The binder covered a long, mostly helical surface of biogenesis of lysosome-related organelles complex 1 subunit 1 from Puccinia, where hydrophobic side chains alternate with charged and polar ones. It was a 94-residue minibinder that laid two helices along this face. Because the structures were modeled, every effect on binding below is a prediction rather than a measurement.

Target, possibly one domain of the protein: MSHHPTTQERRSSSPRNIHTPPASTGNEDPKPSDQAILSTPPTTTQTTNPHLVLRDKVHALSKDWLAGMRADFLEVQELMNINQQLAQDFGDWVEAGAIDSLVRQEKVLRESLNDIHFLESQAEAERDRMDLAISEMKRITDRLLDSSS

Starting binder: GKKLLKKFLKFRFKVNDKVEFIWEYYKSGLEELIKIIDEVSDDDDDDDLKELLKILKKILKIGKTLFTIYKKANKAIKKKMKKIDDDKKKKKKK

Computed backbone of the complex, before any changes:
Amino acid sequence: MSHHPTTQERRSSSPRNIHTPPASTGNEDPKPSDQAILSTPPTTTQTTNPHLVLRDKVHALSKDWLAGMRADFLEVQELMNINQQLAQDFGDWVEAGAIDSLVRQEKVLRESLNDIHFLESQAEAERDRMDLAISEMKRITDRLLDSSS
Amino acid sequence: GKKLLKKFLKFRFKVNDKVEFIWEYYKSGLEELIKIIDEVSDDDDDDDLKELLKILKKILKIGKTLFTIYKKANKAIKKKMKKIDDDKKKKKKK
């Protein structure tokens, strides 16, 4: 018999007796409607109904999926920007070399890519709108978690 | 010249083509989340849950618009690559 197990003061953080069960008090007639109670649990400890659990799951999945979607679209935009930058760098190299036929070819390249880039630039505004919507979603889900807990 | 332009356009086309794969993946997940919340909201008159549903539908709509923009860019890229090929055929005939 060793006194080392008197570490209960380390475990005393779980003062649990109290409300745990009616089992310690005479269940002279355990509620005859136990089976029926499973279908209607409106107690405060039962406020963790399936809707609240679903809200937590929806919140977590929405944040991860939406963050992933935003990151993937940003990667696409980054790759397009790199392509545009390489075309610009080629143009700078061509102008430094002053070779007339290359200058004409670079102008065609630049004009063609700028037309496409203009169309793609509209996507930046939509990404900004998505960022705002994601921020609003986070605000709502945080409110849901606070009020449901 | 025309070889270089076509290489730049092909790269951009490949990047834009990734958008379709990305969007189909996230669109499917968003639609499933919306469906689940719709079913739960029938049993619960929670204003915050309904507002979440509206925001998720808004995000789905924004994503559709974003995909449409990139799809337009891909069509423009295809047109420019086709023009390069057509111009090459004209030069060969001269």

Each candidate was made by mutating the reference, the best binder so far, and was compared with it.

## Candidate 1: positions 59, 65 and 66

I59→L, T65→K and L66→N gave a poorer predicted binder and were dropped. In the reference, I59 lay against the target's A133 and I134, T65 against E126, and L66 among F73, A123, E126 and R127. The candidate could not be placed reliably, so its contacts are unknown. A polar asparagine may have suited that partly hydrophobic site badly, but no mutation was isolated.

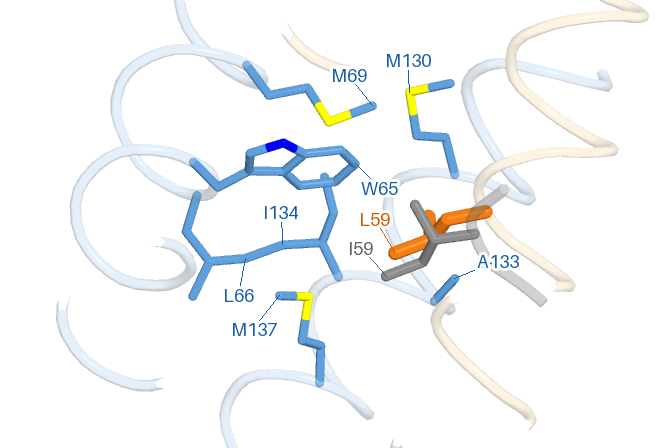
I59→L near target A133, I134 and M137, with the old side chain gray, the new one orange and target residues blue. These views use one predicted model apiece and draw its polar contacts as dashes; the text follows the consensus of the predictions, so the two can differ.

## Candidate 2: position 8

F8→M left predicted binding about the same. Methionine kept this first-helix position's backbone hydrogen bond to target N83 and its packing on L86 and A87, but lost L109. The aromatic ring seemed dispensable, though F8 stayed.

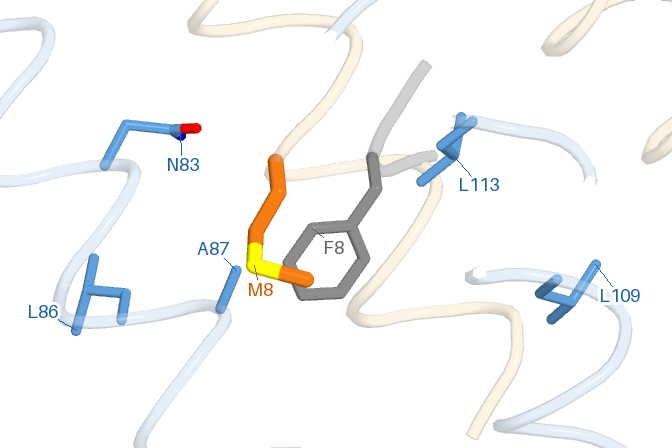
F8→M beside target N83, L86, A87 and L109.

## Candidate 3: positions 18, 52 and 62

Together, K18→E, L52→Y and I62→V were expected to hurt, and the reference stood. K18 had formed a salt bridge with target E75, L52 had nestled among V58, M137, I140 and T141, and I62 had touched E126, R129 and M130. With no trustworthy model of this complex, charge repulsion at 18 and crowding at 52 are only guesses.

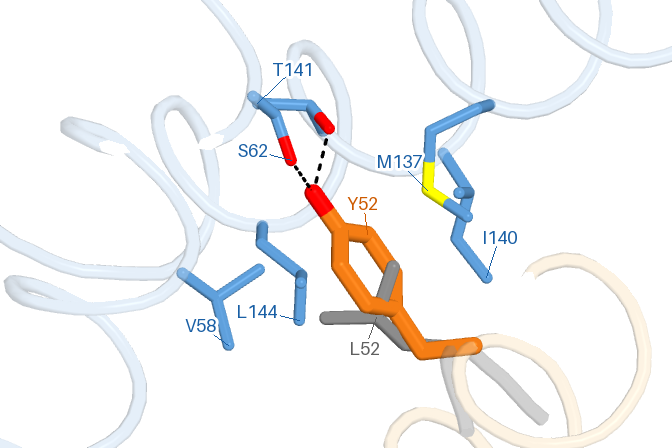
L52→Y among target V58, M137, I140 and T141.

## Candidate 4: position 73

A73→I made a better predicted binder and became the reference. On the second helix, alanine had only grazed the target's I116, L119 and E120, whereas isoleucine packed against L119 and E120. The larger side chain probably filled spare room, outweighing the loss of binder Y70's contact with target M80 and binder I77's with I116.

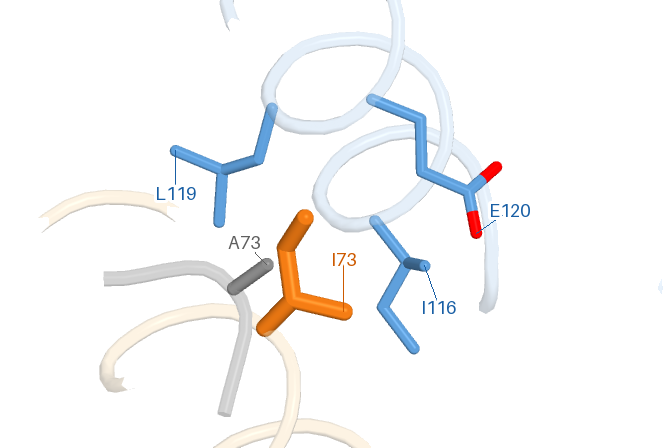
A73→I facing target I116, L119 and E120.

## Candidate 5: positions 8, 44 and 69

F8→L, D44→N and I69→V made no appreciable difference to predicted binding and were not kept. L8 held target L86 and A87 and gained a backbone hydrogen bond to N83, but lost F90. In the loop, N44 gave up the hydrogen bond to target H51, while the shorter V69 retained A123 but not L119 or Q122. A new salt bridge from binder K58 to target E136 may have compensated.

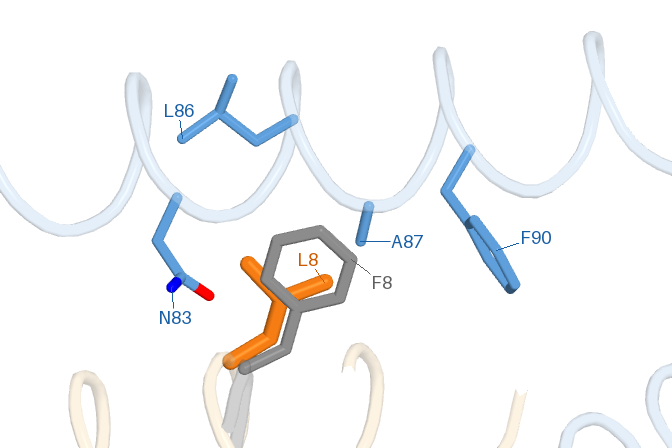
F8→L beside target N83, L86, A87 and F90.

## Candidate 6: positions 19, 26 and 44

With V19→I, Y26→R and D44→M, the candidate was a far better predicted binder, and all three were carried forward. Y26 had hydrogen-bonded to target D72; arginine formed a salt bridge there while still lying along G68 and M69. M44 exchanged the hydrogen bond to target H51 for packing on H51 and L54, and I19 touched V76 as valine had. Charge pairing and added hydrophobic cover could both have contributed, but their shares cannot be separated.

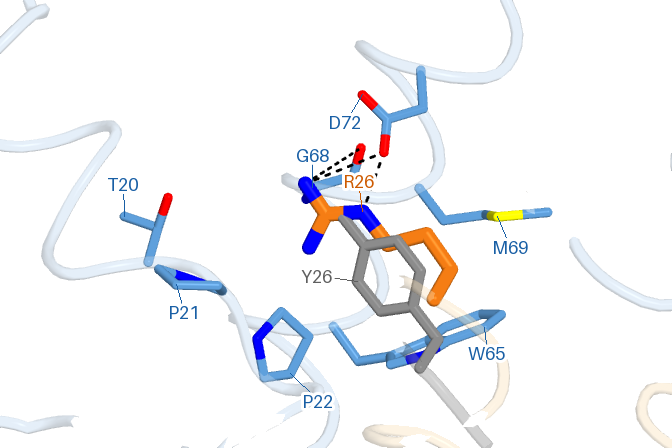
Y26→R beside target W65, G68, M69 and D72.

## Candidate 7: positions 2, 63 and 80

K2→F, G63→L and K80→I were expected to help, and joined the reference. K2 and G63 had scarcely reached the target; F2 now rested on its V103 and L63 on its M130. I80 gave up lysine's salt bridge to target D115, hydrogen bond to the S112 backbone and contact with I116, but packed on L109, S112 and L113. Extra nonpolar burial plausibly explains the joint gain.

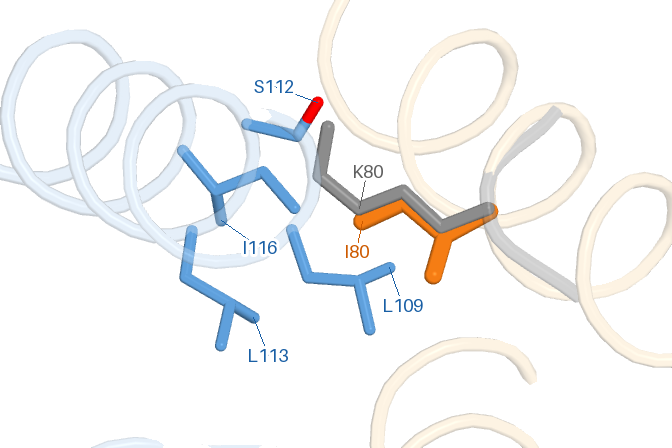
K80→I near target L109, S112, L113 and I116, with the old binder laid onto the new pose.

## Candidate 8: position 16

N16→T was predicted to be neutral, and asparagine remained. It had hydrogen-bonded to target N83, which the shorter threonine hardly reached, so that bond apparently contributed little.

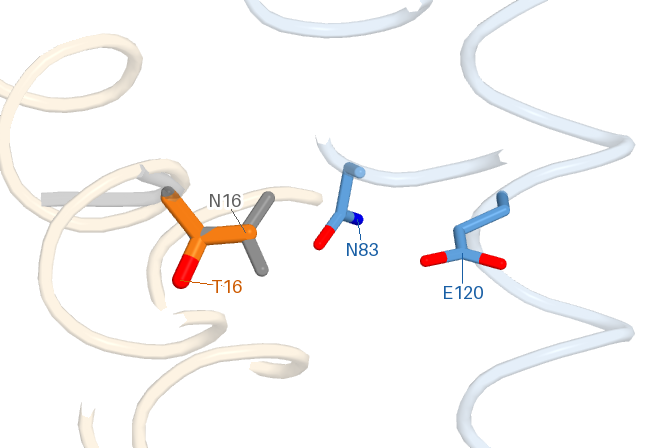
N16→T near target N83 and E120.

## Candidate 9: positions 2, 11 and 62

Predicted binding held level with F2→Y, F11→M and I62→V, so none was adopted. Y2 lay on target L102 instead of V103, M11 kept L86, and V62 kept E126 and M130 while losing R129. This tolerance suggests that valine at 62 was not the main trouble in candidate 3.

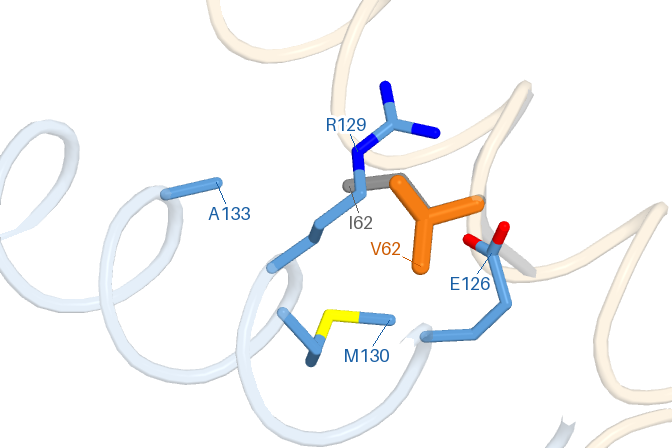
I62→V facing target E126, R129, M130 and A133.

## Candidate 10: positions 24, 52 and 56

E24→M, L52→A and L56→K were expected neither to help nor to hurt, and were set aside. Position 24 had no lasting target contact either way. Alanine at 52 largely let go of target I140, while K56 kept leucine's packing on M137 and added a hydrogen bond to S62. Position 52 may accept shrinking more readily than growth, although neither was tested alone.

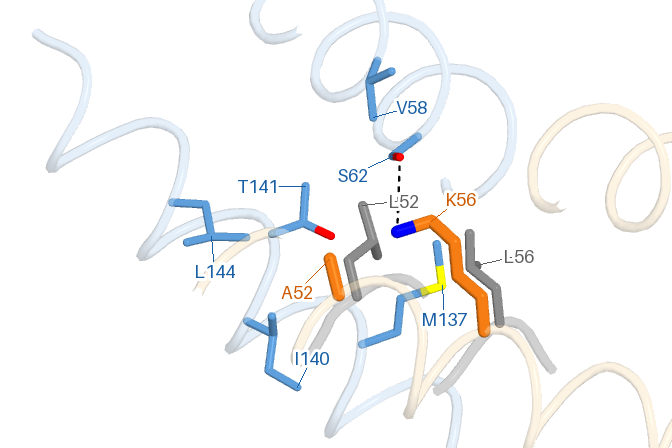
L52→A and L56→K near target V58, S62, M137 and I140.

## Candidate 11: positions 12, 33 and 62

R12→I, L33→W and I62→T produced a far poorer predicted binder and were discarded. I12 touched target N83 but lost arginine's salt bridge to E120 and packing on L86. The bulky W33 kept target L61 but traded W65 for K57, and the polar T62 held M130 without E126 or R129. Any of these losses could have mattered.

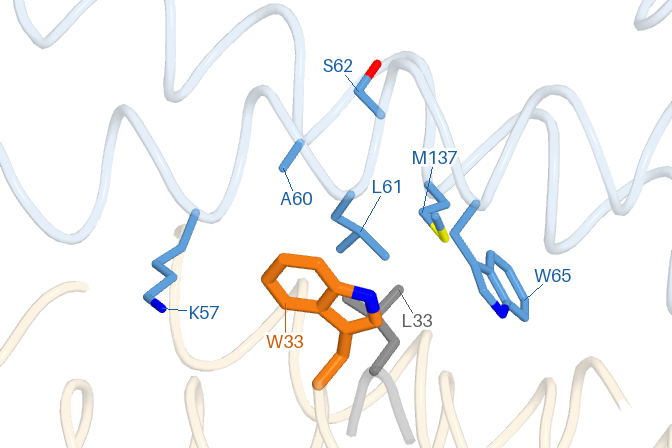
L33→W among target K57, L61 and W65.

## Candidate 12: position 15

V15→T had no clear effect on predicted binding, and valine stayed. Threonine, nearly the same shape, made the same contacts with target L79 and N83; this partly polar site apparently tolerated a hydroxyl.

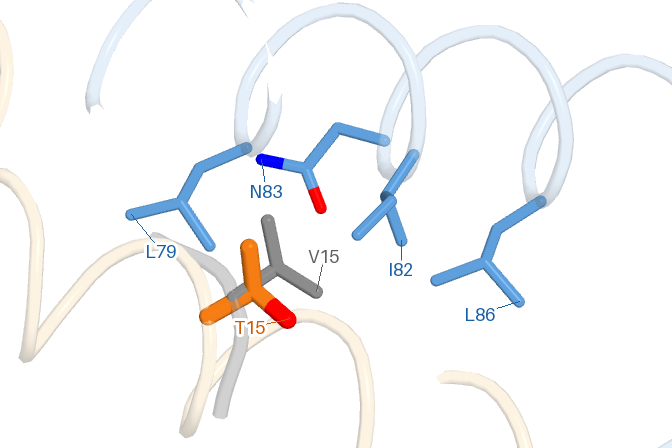
V15→T beside target L79 and N83.

## Candidate 13: position 18

K18→R gave an equivalent predicted binder and was not kept. Arginine preserved the salt bridge to target E75 and the packing on L79. Considering also the glutamate in candidate 3, positive charge may matter more here than which residue supplies it.

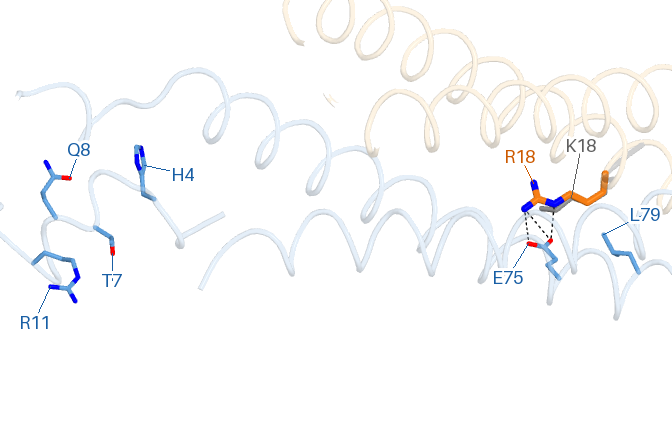
K18→R facing target E75 and L79.

## Candidate 14: position 21

After F21→W, predicted binding was essentially unchanged, as was the reference. Neither ring engaged the target consistently, so the added bulk presumably had nothing to cover.

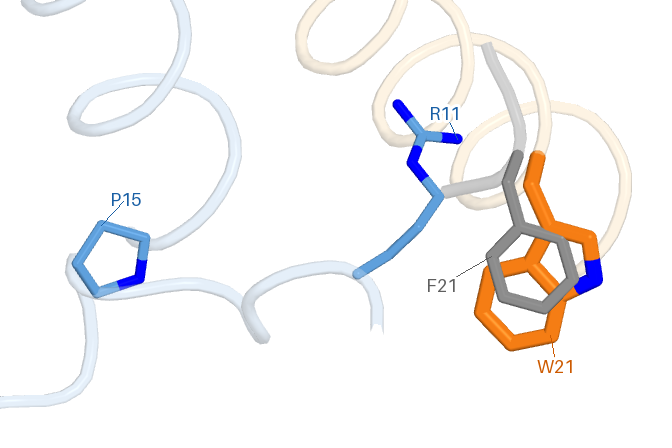
F21→W near target R11 and P15.

## Candidate 15: position 25

Y25→Q was expected to make little difference and was left out. Tyrosine had merely brushed target D72, and glutamine made no persistent contact. Binder R26 lost hydrogen bonds with target W65 and G68 but gained packing on D72, with no evident net cost.

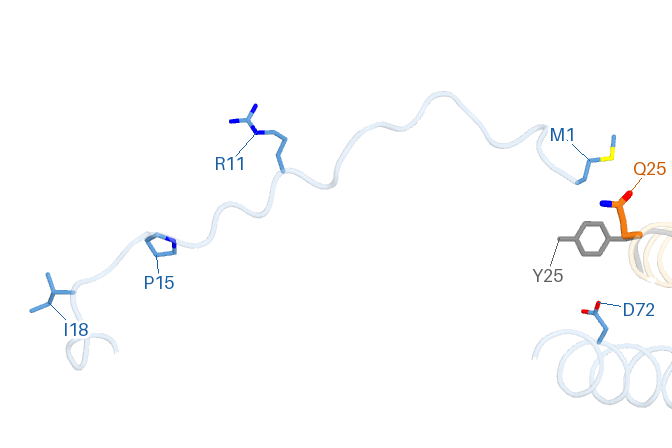
Y25→Q near target R11, P15, I18 and D72.

## Candidate 16: position 48

D48→F came out level in predicted binding, so aspartate was retained. At the start of the second helix, it had formed salt bridges with target R55 and R143. Phenylalanine still lay against R55 and added I140 and L144, so hydrophobic packing seemed to offset the lost charge pairs.

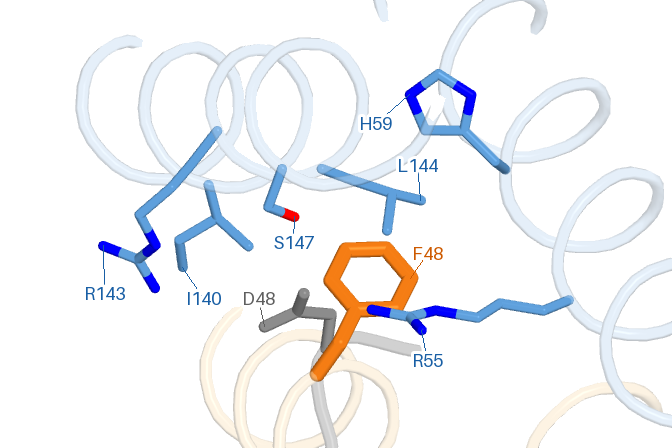
D48→F among target R55, I140, R143 and L144.

## The resulting binder

The best design was candidate 7, carrying K2→F, V19→I, Y26→R, D44→M, G63→L, A73→I and K80→I. It was a far better predicted binder than the start, with a confidently modeled interface.

Final binder: GFKLLKKFLKFRFKVNDKIEFIWEYRKSGLEELIKIIDEVSDDMDDDDLKELLKILKKILKILKTLFTIYKKINKAIKKIMKKIDDDKKKKKKK

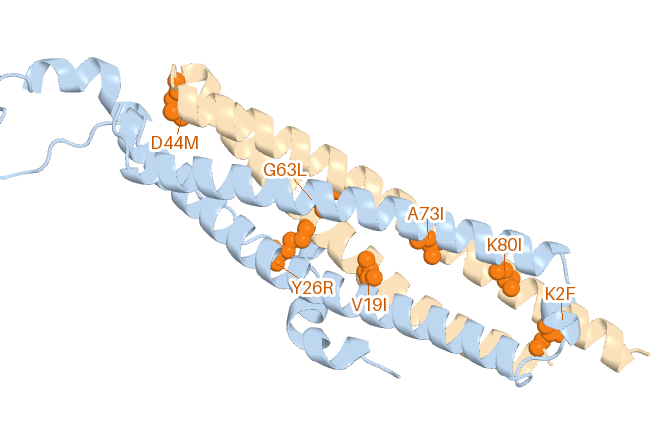
The whole final complex, target pale blue and binder pale orange, with side chains that differ from the start as orange spheres.

## What this target wants

The predictions favor hydrophobic cover along both helices. Isoleucine at binder position 73, against target L119 and E120, was the only gain isolated to one mutation. Gains made in groups support nonpolar side chains at 2, 44, 63 and 80, facing target V103, L54, M130 and L109, respectively. Binder positions 8, 19, 33, 59, 62 and 66 supplied further hydrophobic packing, with latitude at 8 and 62.

The models also favor positive side chains opposite the target's acids: binder R12 with E120, K18 or R18 with E75, and R26 with D72. Changes at binder 15, 16, 21, 25 and 48 offered no predicted advantage.

The predictions argue against removing or reversing the charges at 12 and 18, bulky aromatics at 33 and 52, and polar residues at 62 and 66. Each warning is tentative, since those mutations were only tried alongside others.